# Nanobody substitutions against a Gallaecimonas surface antigen domain-containing protein

Target, a surface antigen domain-containing protein from Gallaecimonas: MQPKTMTPQNQAICAQSLALTKALQRLASQGVQILAAETGNTRPVITVLRPGKKLACEAVSVSCRANGRLTNKKVARYGGCLVQWQEERA

Starting nanobody binder (both chains numbered sequentially): QVQLVQSGGGLVQAGGSLRLSCAASVRLSSFLFMGWYRQAPGKQRELVADININGGTGYADSGKGRFTISRDNAKNTVYLQMNRLKPEDTAVYYCHAVSLEDLSNAAWGQGTQVTVSS

A model of the two together, with the target as the first chain:
């Protein structure tokens, strides 16, 4: 009888857990306020209030309009994860 | 619905080269990241390489210096050039694309077998 394997979705979630834990611990140790973390079928995504300077330098931007205001969503690679945050544009 | 159609792959001797292709059904500017994962039997899926919307590339250590990711926006296609292939590169390679709207849930290609014989 062959060993039972996890579903592809469960395998993806479990595989993300180590990278996510390390990234969260590192961000927290740097004083970054973590707002949320999530997994899916690719890399974990961590939402923060404000990034540190290094992380901001590596980000790509997506402009969007919400509630009559322009905002930027920034996304950066970080330790096997993605980190995102919002910035308000002037 | 975004579709990613992979091509390339196959059997190659150690030291050989292959180029994988991934054609998207929409413009590549729809994606914040595109790239390649691979999964060998009994192992976890791992990121091999990706390219962001600005052209910035990232590589896993396992392929750094041997693999090159690139794109052709006119053809809506991303390429992975794999050189100096080793038996440990044997895996199913999956193209993925992450949209600006949902970073947690990529579109995935169908998978392409790469087999490197010694």
């Amino acid at each position: 009888m062959q060993p039972k394997t996890m579903t592809p979705q469960n395998q993806a979630i479990c595989a993300q857990s180590l990278a996510l834990t390390k990234a969260l611990q590192r961000l927290a140790s740097q004083g970054v306020q973590i707002l949320a973390a999530e997994t899916g079928n690719t890399r974990p995504v961590i939402t923060v209030l404000r990034p540190g300077k290094k992380l901001a330098c590596e980000a790509v931007s997506v402009s969007c309009r919400a509630n009559g205001r322009l905002t930027n969503k920034k996304v950066a690679r970080y330790g096997g994860c993605l980190v995102q945050w919002q910035e308000e544009r002037a | 619905q975004v579709q990613l159609v992979q091509s390339g792959g196959g059997l190659v001797q150690a030291g050989g080269s292959l180029r994988l292709s991934c054609a998207a059904s929409v413009r590549l500017s729809s994606f914040l990241f595109m790239g390649w994962y691979r999964q060998a039997p009994g192992k976890q899926r791992e990121l091999v390489a990706d390219i962001n919307i600005n052209g910035g590339t990232g590589y896993a250590d396992s392929g750094k210096g041997r693999f090159t990711i690139s794109r052709d926006n006119a053809k809506n296609t991303v390429y992975l050039q794999m050189n100096r292939l080793k038996p440990e590169d044997t895996a199913v390679y999956y193209c993925h694309a992450v949209s600006l709207e949902d970073l947690s849930n990529a579109a995935w290609g169908q998978g392409t077998q790469v087999t490197v014989s010694s």

All structures and binding changes described here are computational predictions, not experimental observations.

## CDR3 at the target's Asn41 loop

Were the binder to take on H96S, N105Y and A106Y, the predicted result would be a large loss of binding. In the starting design, CDR3 residue Ala106 packs against target Thr42 and hydrogen-bonds through its backbone to Asn41, while binder His96 and Asn105 only graze this loop. The variant has no reliable pose. Tyrosines may be too bulky here, although no single substitution can be blamed.

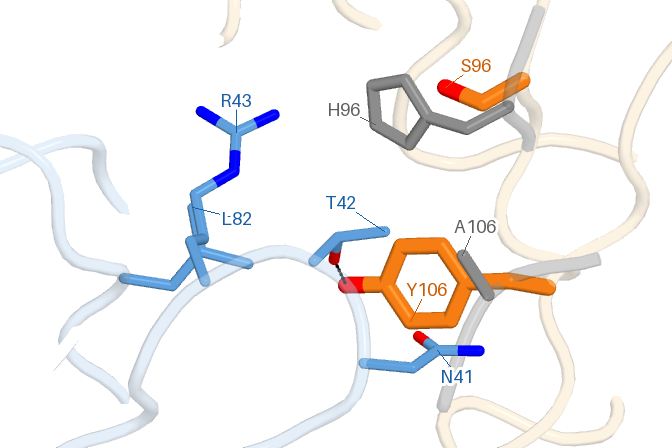
A106Y and H96S near target Asn41, Thr42 and Arg43, with old side chains gray, new ones orange and target residues blue. Each close-up shows one of several predicted models, with close polar atoms joined by dashes; the text counts only contacts that most of the models share.

## CDR1 and CDR2 around target Arg77

With N52L and T57W in place, predicted binding is much weaker than for the current lead, still the starting design. In CDR2, Asn52 rests on target Val60 and Thr57 brushes Arg77. The altered binder cannot be placed with confidence, so contacts do not show which substitution is responsible.

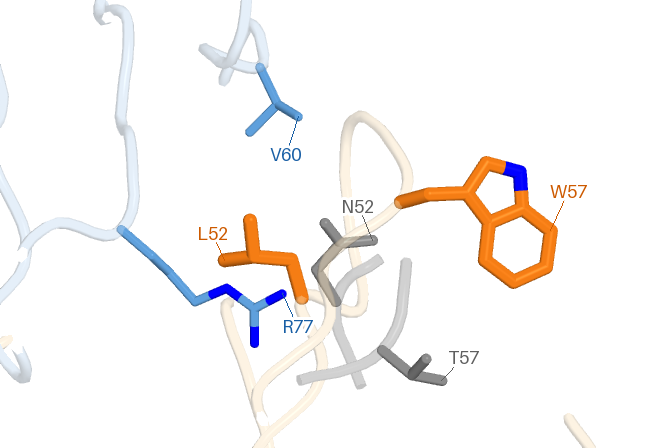
N52L and T57W beside target Val60 and Arg77.

Assuming the binder acquires F33Y and G56T, the complex is expected to be about as stable as before. Tyr33 in CDR1 packs on target Arg77 and Leu82 just as phenylalanine does, and Thr56 in CDR2 retains the backbone hydrogen bond to Arg77. Binder Ser104 loses its hydrogen bond to target Glu38 at no evident net cost. Neither substitution is kept.

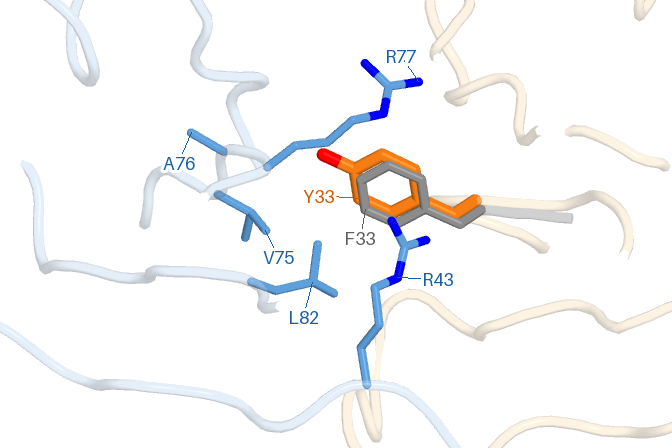
F33Y near target Arg43, Arg77 and Leu82.

Predicted affinity after G58D is reduced. Gly58 in CDR2 lies at the margin of target Arg77, where an aspartate might seem to offer a complementary charge, but no dependable pose emerges. The position may need the small size or backbone freedom of glycine.

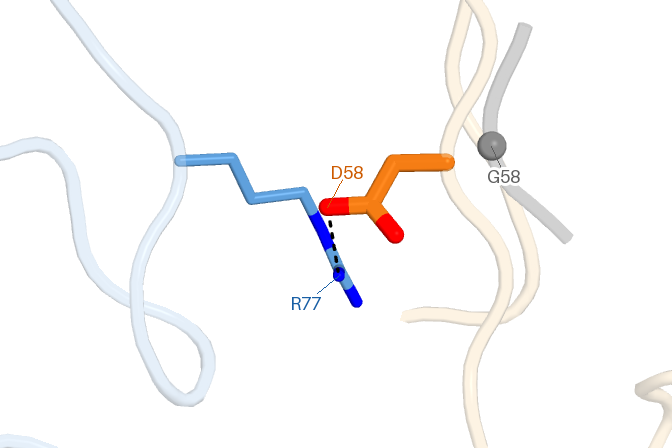
G58D next to target Arg77.

## CDR1 and CDR3 across the target's strands

Computed binding strength for the L32I, S104D and N105P variant seems far lower than for the current lead. Leu32 in CDR1 covers target Val60, Val62 and Val75, while binder Ser104 hydrogen-bonds to target Glu38 and pairs backbones with Asn41. The new arrangement is unresolved. Aspartate could repel Glu38 and proline could distort the adjacent backbone, but these effects cannot be separated from the change at position 32.

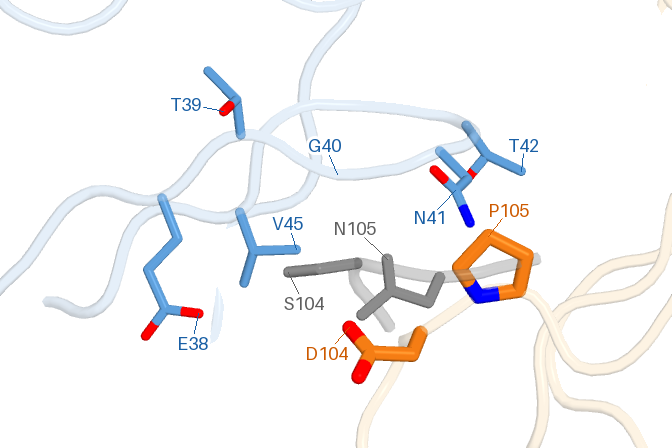
S104D and N105P alongside target Glu38, Gly40, Asn41 and Thr42.

The L103G design is flagged by the prediction as probably much looser than the current lead. Leu103 in CDR3 nestles against target Val45, Val75 and Gln84. Glycine removes that side chain, and no well-defined complex remains, which suggests that the leucine is a hydrophobic anchor.

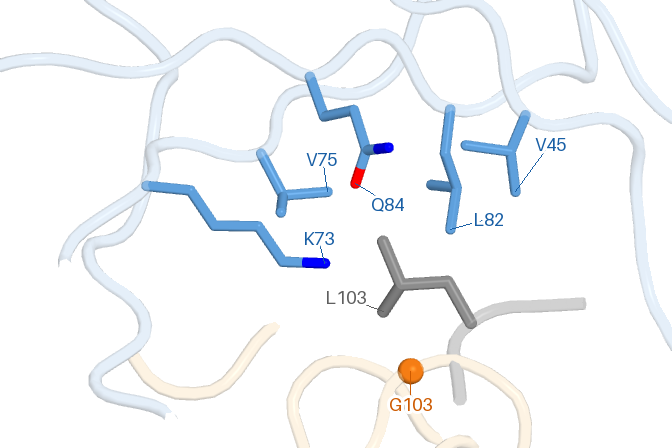
L103G among target Val45, Val75 and Gln84.

Introducing L100F and S104W would result in a predicted loss of binding. Both larger CDR3 side chains reach further: Phe100 adds target Cys64 to the Val62 contact, and Trp104 keeps the bonds to Glu38 and Asn41 while extending to Gly40 and Val45. Binder Ile53 also gains target Val60, but Leu32 loses it. Target Asn41 loses its backbone bond from binder Ala106 and its packing with Trp108, so the added bulk may unsettle the neighboring interface.

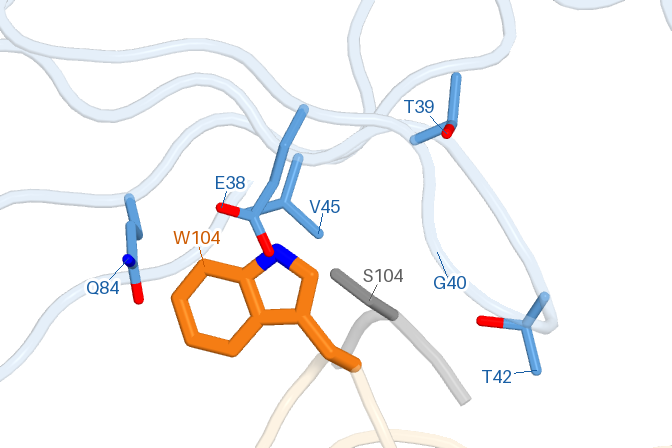
S104W near target Glu38, Gly40 and Val45.

With L103V in place, modelled binding is weaker than for the current lead. Valine still meets target Val45 and Val75 but falls short of Gln84. Binder Ser104 stops packing on target Glu38, although His96 gains contact with Thr42. Together with the glycine result, this implies that the site needs the reach of leucine as well as its hydrophobicity.

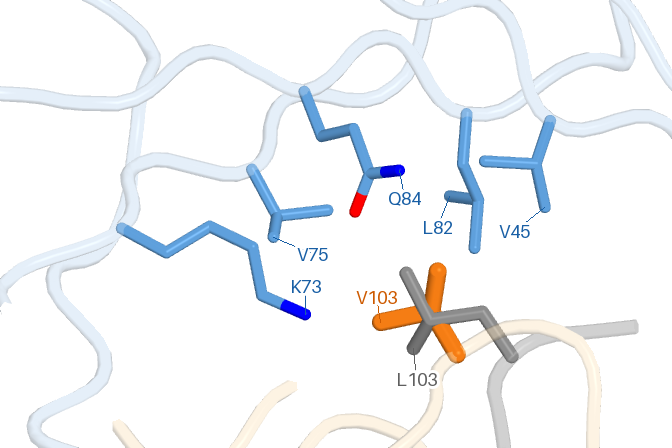
L103V facing target Val45, Val75 and Gln84.

## CDR1 and CDR2 near target Val60 and Arg77

If the binder acquires L32K and G58L, the complex is predicted to be far less stable. Lysine brings a charge to the position where binder Leu32 covers target Val60, Val62 and Val75, and leucine replaces the CDR2 glycine bordering Arg77. No credible pose is obtained. Either could be harmful, since valines offer a charge no partner and position 58 has already fared poorly with aspartate.

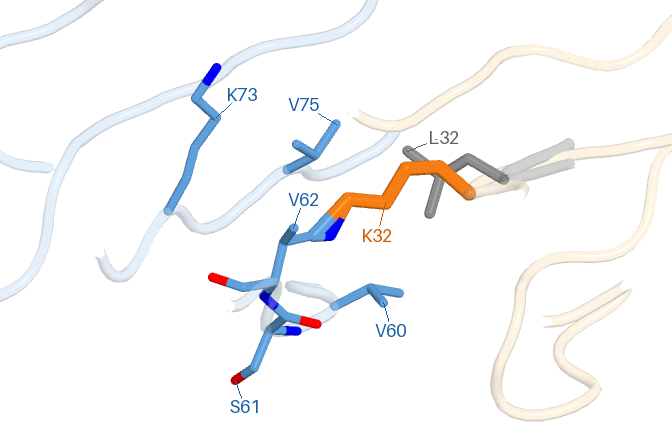
L32K near target Val60, Val62 and Val75.

Expected affinity after I51Y is sharply reduced. Ile51 in CDR2 makes only glancing contact with target Arg77, and the tyrosine variant's position on the target is uncertain. Lost contacts hardly explain this. The residue commonly points into the nanobody core, so a larger ring might disturb the support for CDR2.

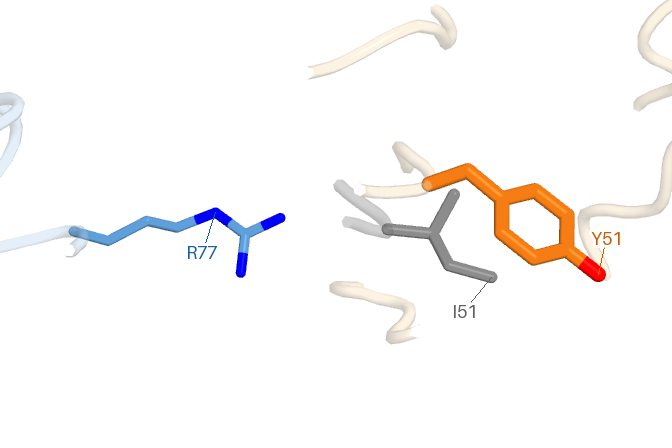
I51Y in the vicinity of target Arg77.

## The CDR loops from target Lys73 to Arg43

Predicted binding strength for the L100P variant seems higher than for the current lead. Proline preserves the leucine's packing on target Val62 and adds a backbone hydrogen bond to Lys73, although binder Asn52 slips away from target Val60. The ring restricts the backbone and may hold CDR3 in a shape suited to the new bond. This design becomes the current lead.

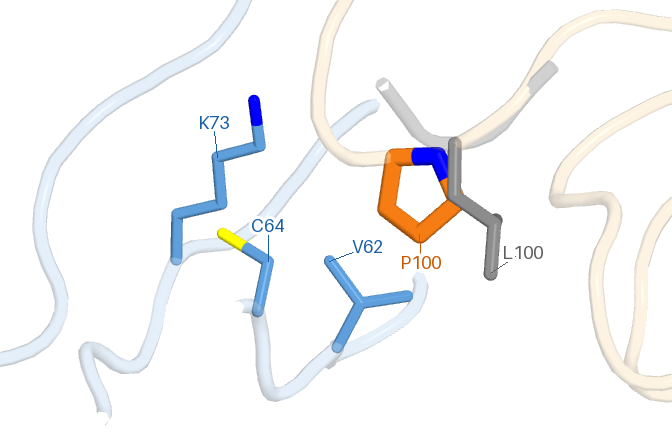
L100P beside target Val62, Cys64 and Lys73.

The design combining F33Y, N52F and S104A is predicted to be a probably tighter binder than the current lead. Binder Phe52 packs on target Val60 and Arg77, which the asparagine only skims. Tyr33 trades target Arg77 for packing and a hydrogen bond with Arg43, and retains Leu82.

In CDR3, Ala104 gives up the serine's hydrogen bond to target Glu38 but still packs there, and its backbone pairing extends from Asn41 to Thr42. Binder Asn105 also gains a bond to the target's Asn41 backbone. Credit cannot be assigned individually, and all three substitutions are carried forward.

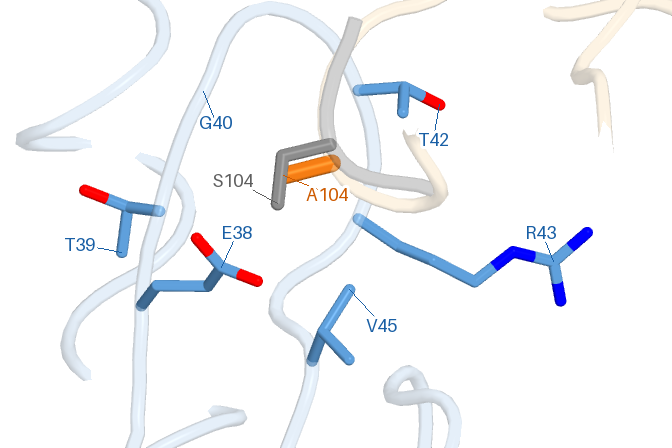
S104A near target Glu38, Thr42 and Arg43.

Were Y33H, N54K and V98I added, the predicted result would be a large loss of binding. Binder His33 loses the tyrosine's hydrogen bond to target Arg43 and its packing on Arg43 and Leu82, while Lys54 in CDR2 loses most of the asparagine's contact with Val60. Ile98 in CDR3 gains target Thr42, and Phe52 reaches Leu82. However, binder Leu32 and Glu101 leave target Val60 and Cys64, respectively, and Ala104 no longer pairs with Thr42. These scattered losses plausibly outweigh the gains.

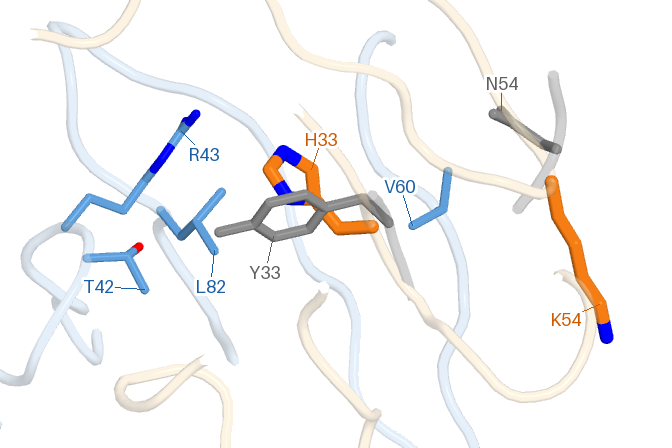
Y33H and N54K near target Arg43, Val60 and Leu82.

With Y33L and S99T in place, predicted binding is stronger than for the current lead. Binder Leu33 keeps target Leu82 but relinquishes Arg43, which framework Leu47 now packs against. Neither serine nor threonine at CDR3 position 99 makes a lasting contact. Binder Glu101 gains a hydrogen bond to the backbone of target Arg65, while Leu32 loses Val60. The benefit may be indirect, and the tyrosine's hydrogen bond appears dispensable. Both substitutions join the current lead.

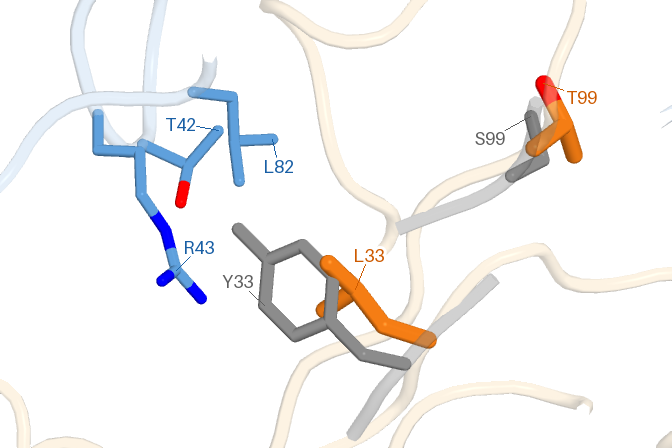
Y33L and S99T with target Thr42, Arg43 and Leu82.

## Binder side chains on the target's valines and basic residues

Assuming the binder acquires F52K, the modelled complex will be less stable. Phe52 lies across target Val60, Ala76 and Arg77. Lysine retains Val60 and Arg77 and hydrogen-bonds to the backbone of target Glu58, but it loses Ala76 and places a positive charge close to Arg77. Repulsion and the loss of the flat aromatic surface probably outweigh the new bond.

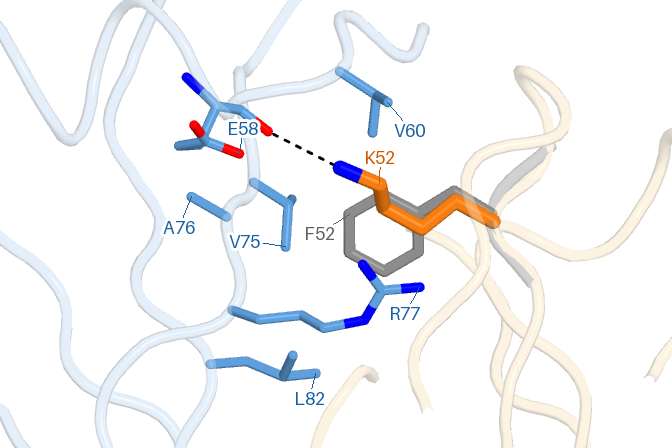
F52K among target Glu58, Val60, Ala76 and Arg77.

Computed affinity after F52V, G58P and L103K is greatly reduced. Binder Val52 scarcely reaches the surface that phenylalanine covers, and Pro58 lacks even the glycine's slight contact with target Arg77. Binder Lys103 keeps target Val75 and hydrogen-bonds to Gln84, but loses Val45 and approaches the like-charged Lys73. The backbone bonds from binder Gly56 to target Arg77 and from Pro100 to Lys73 also disappear, as does Asn54 packing on Val60. Damage seems spread over both CDR2 and CDR3.

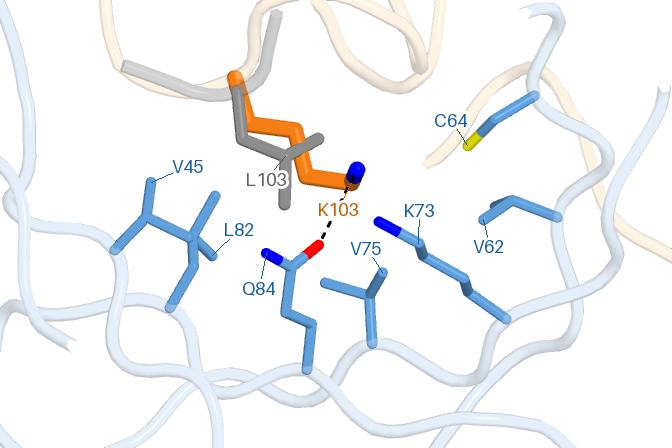
L103K near target Val45, Lys73, Val75 and Gln84.

Predicted binding strength for the L32V, D50E and L103F variant seems far lower than for the current lead. Binder Val32 contacts target Val62 instead of Val75. Glu50 in CDR2 preserves the aspartate's salt bridges to target Arg43 and Arg77, and Phe103 touches the same residues as leucine. The losses lie mostly elsewhere: the hydrogen bonds from binder Tyr37 to target Thr42 and from Gly56 to Arg77, and Leu47 packing on Arg43. The larger side chains may keep their partners at the expense of the overall fit.

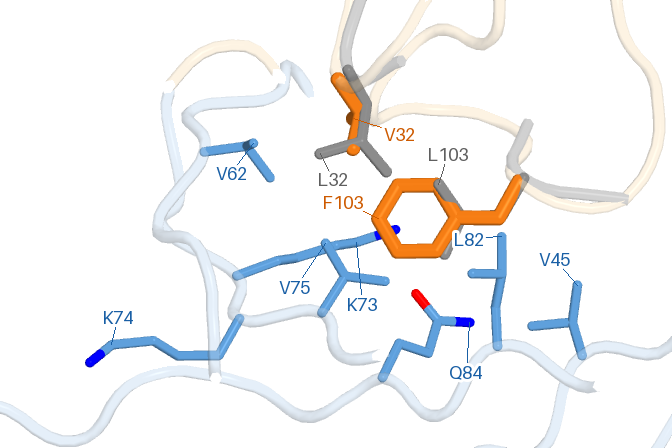
L103F and L32V near target Val45, Val62, Val75 and Gln84.

The design with L33I, P100L and A104G is predicted to be, in all likelihood, much looser than the current lead. Binder Ile33 still packs on target Leu82. Leu100 keeps target Val62 but loses Cys64 and the backbone bond to Lys73, while Gly104 loses Glu38 packing and the backbone pairing with Asn41 and Thr42. Hydrogen bonds from binder Tyr37, Glu101 and Asn105 vanish too. A more flexible CDR3 is a plausible cause, consistent with the earlier gain from L100P alone.

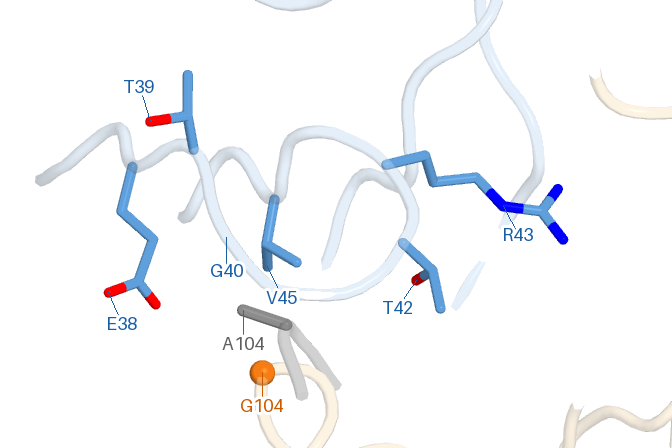
A104G beside target Glu38, Thr42 and Arg43.

## The complete interface

The best design carries F33L, N52F, S99T, L100P and S104A. It is predicted to bind far more strongly than the starting nanobody, and its interface is modelled with confidence.

Final binder sequence: QVQLVQSGGGLVQAGGSLRLSCAASVRLSSFLLMGWYRQAPGKQRELVADIFINGGTGYADSGKGRFTISRDNAKNTVYLQMNRLKPEDTAVYYCHAVTPEDLANAAWGQGTQVTVSS

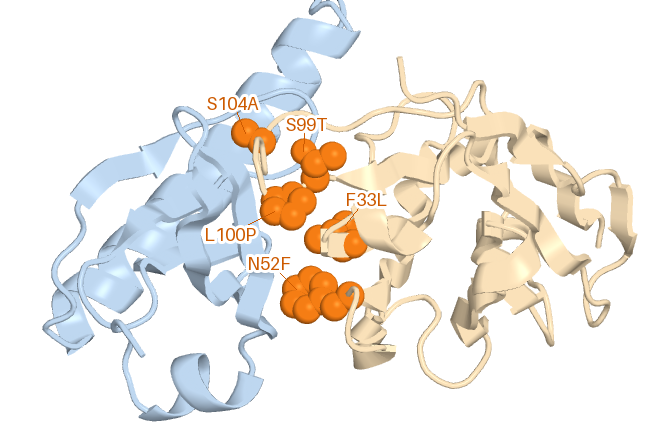
The whole final complex, with the target pale blue, the binder pale orange and side chains that differ from the start as orange spheres.

The predictions favor well-fitted nonpolar side chains against the target's strands. Binder position 103 prefers leucine against target Val45, Val75 and Gln84, position 100 prefers proline by Val62, Cys64 and Lys73, and position 52 prefers phenylalanine across Val60, Ala76 and Arg77. Single substitutions support these three choices. Binder Leu32 on target Val75 and Leu33 on Leu82 extend the hydrophobic surface, although their evidence comes only from combined changes.

The favored polar contacts include the salt bridges from binder Asp50 to target Arg43 and Arg77, and hydrogen bonds from Gly56 to Arg77 and Glu101 to Arg65. The target's Asn41–Thr42 loop is held by binder Ala104, Asn105 and Ala106, with framework Tyr37, Arg45 and Trp108. A compact residue at position 104 appears to suit this backbone pairing.

The predictions argue against shortening binder Leu103, placing lysine near target Arg77 or Lys73, and replacing binder Ile51 with tyrosine or Gly58 with aspartate. Less directly, they discourage bulky residues or added flexibility at binder positions 104 to 106. Added contacts appear useful only when the surrounding backbone hydrogen bonds and packing largely survive.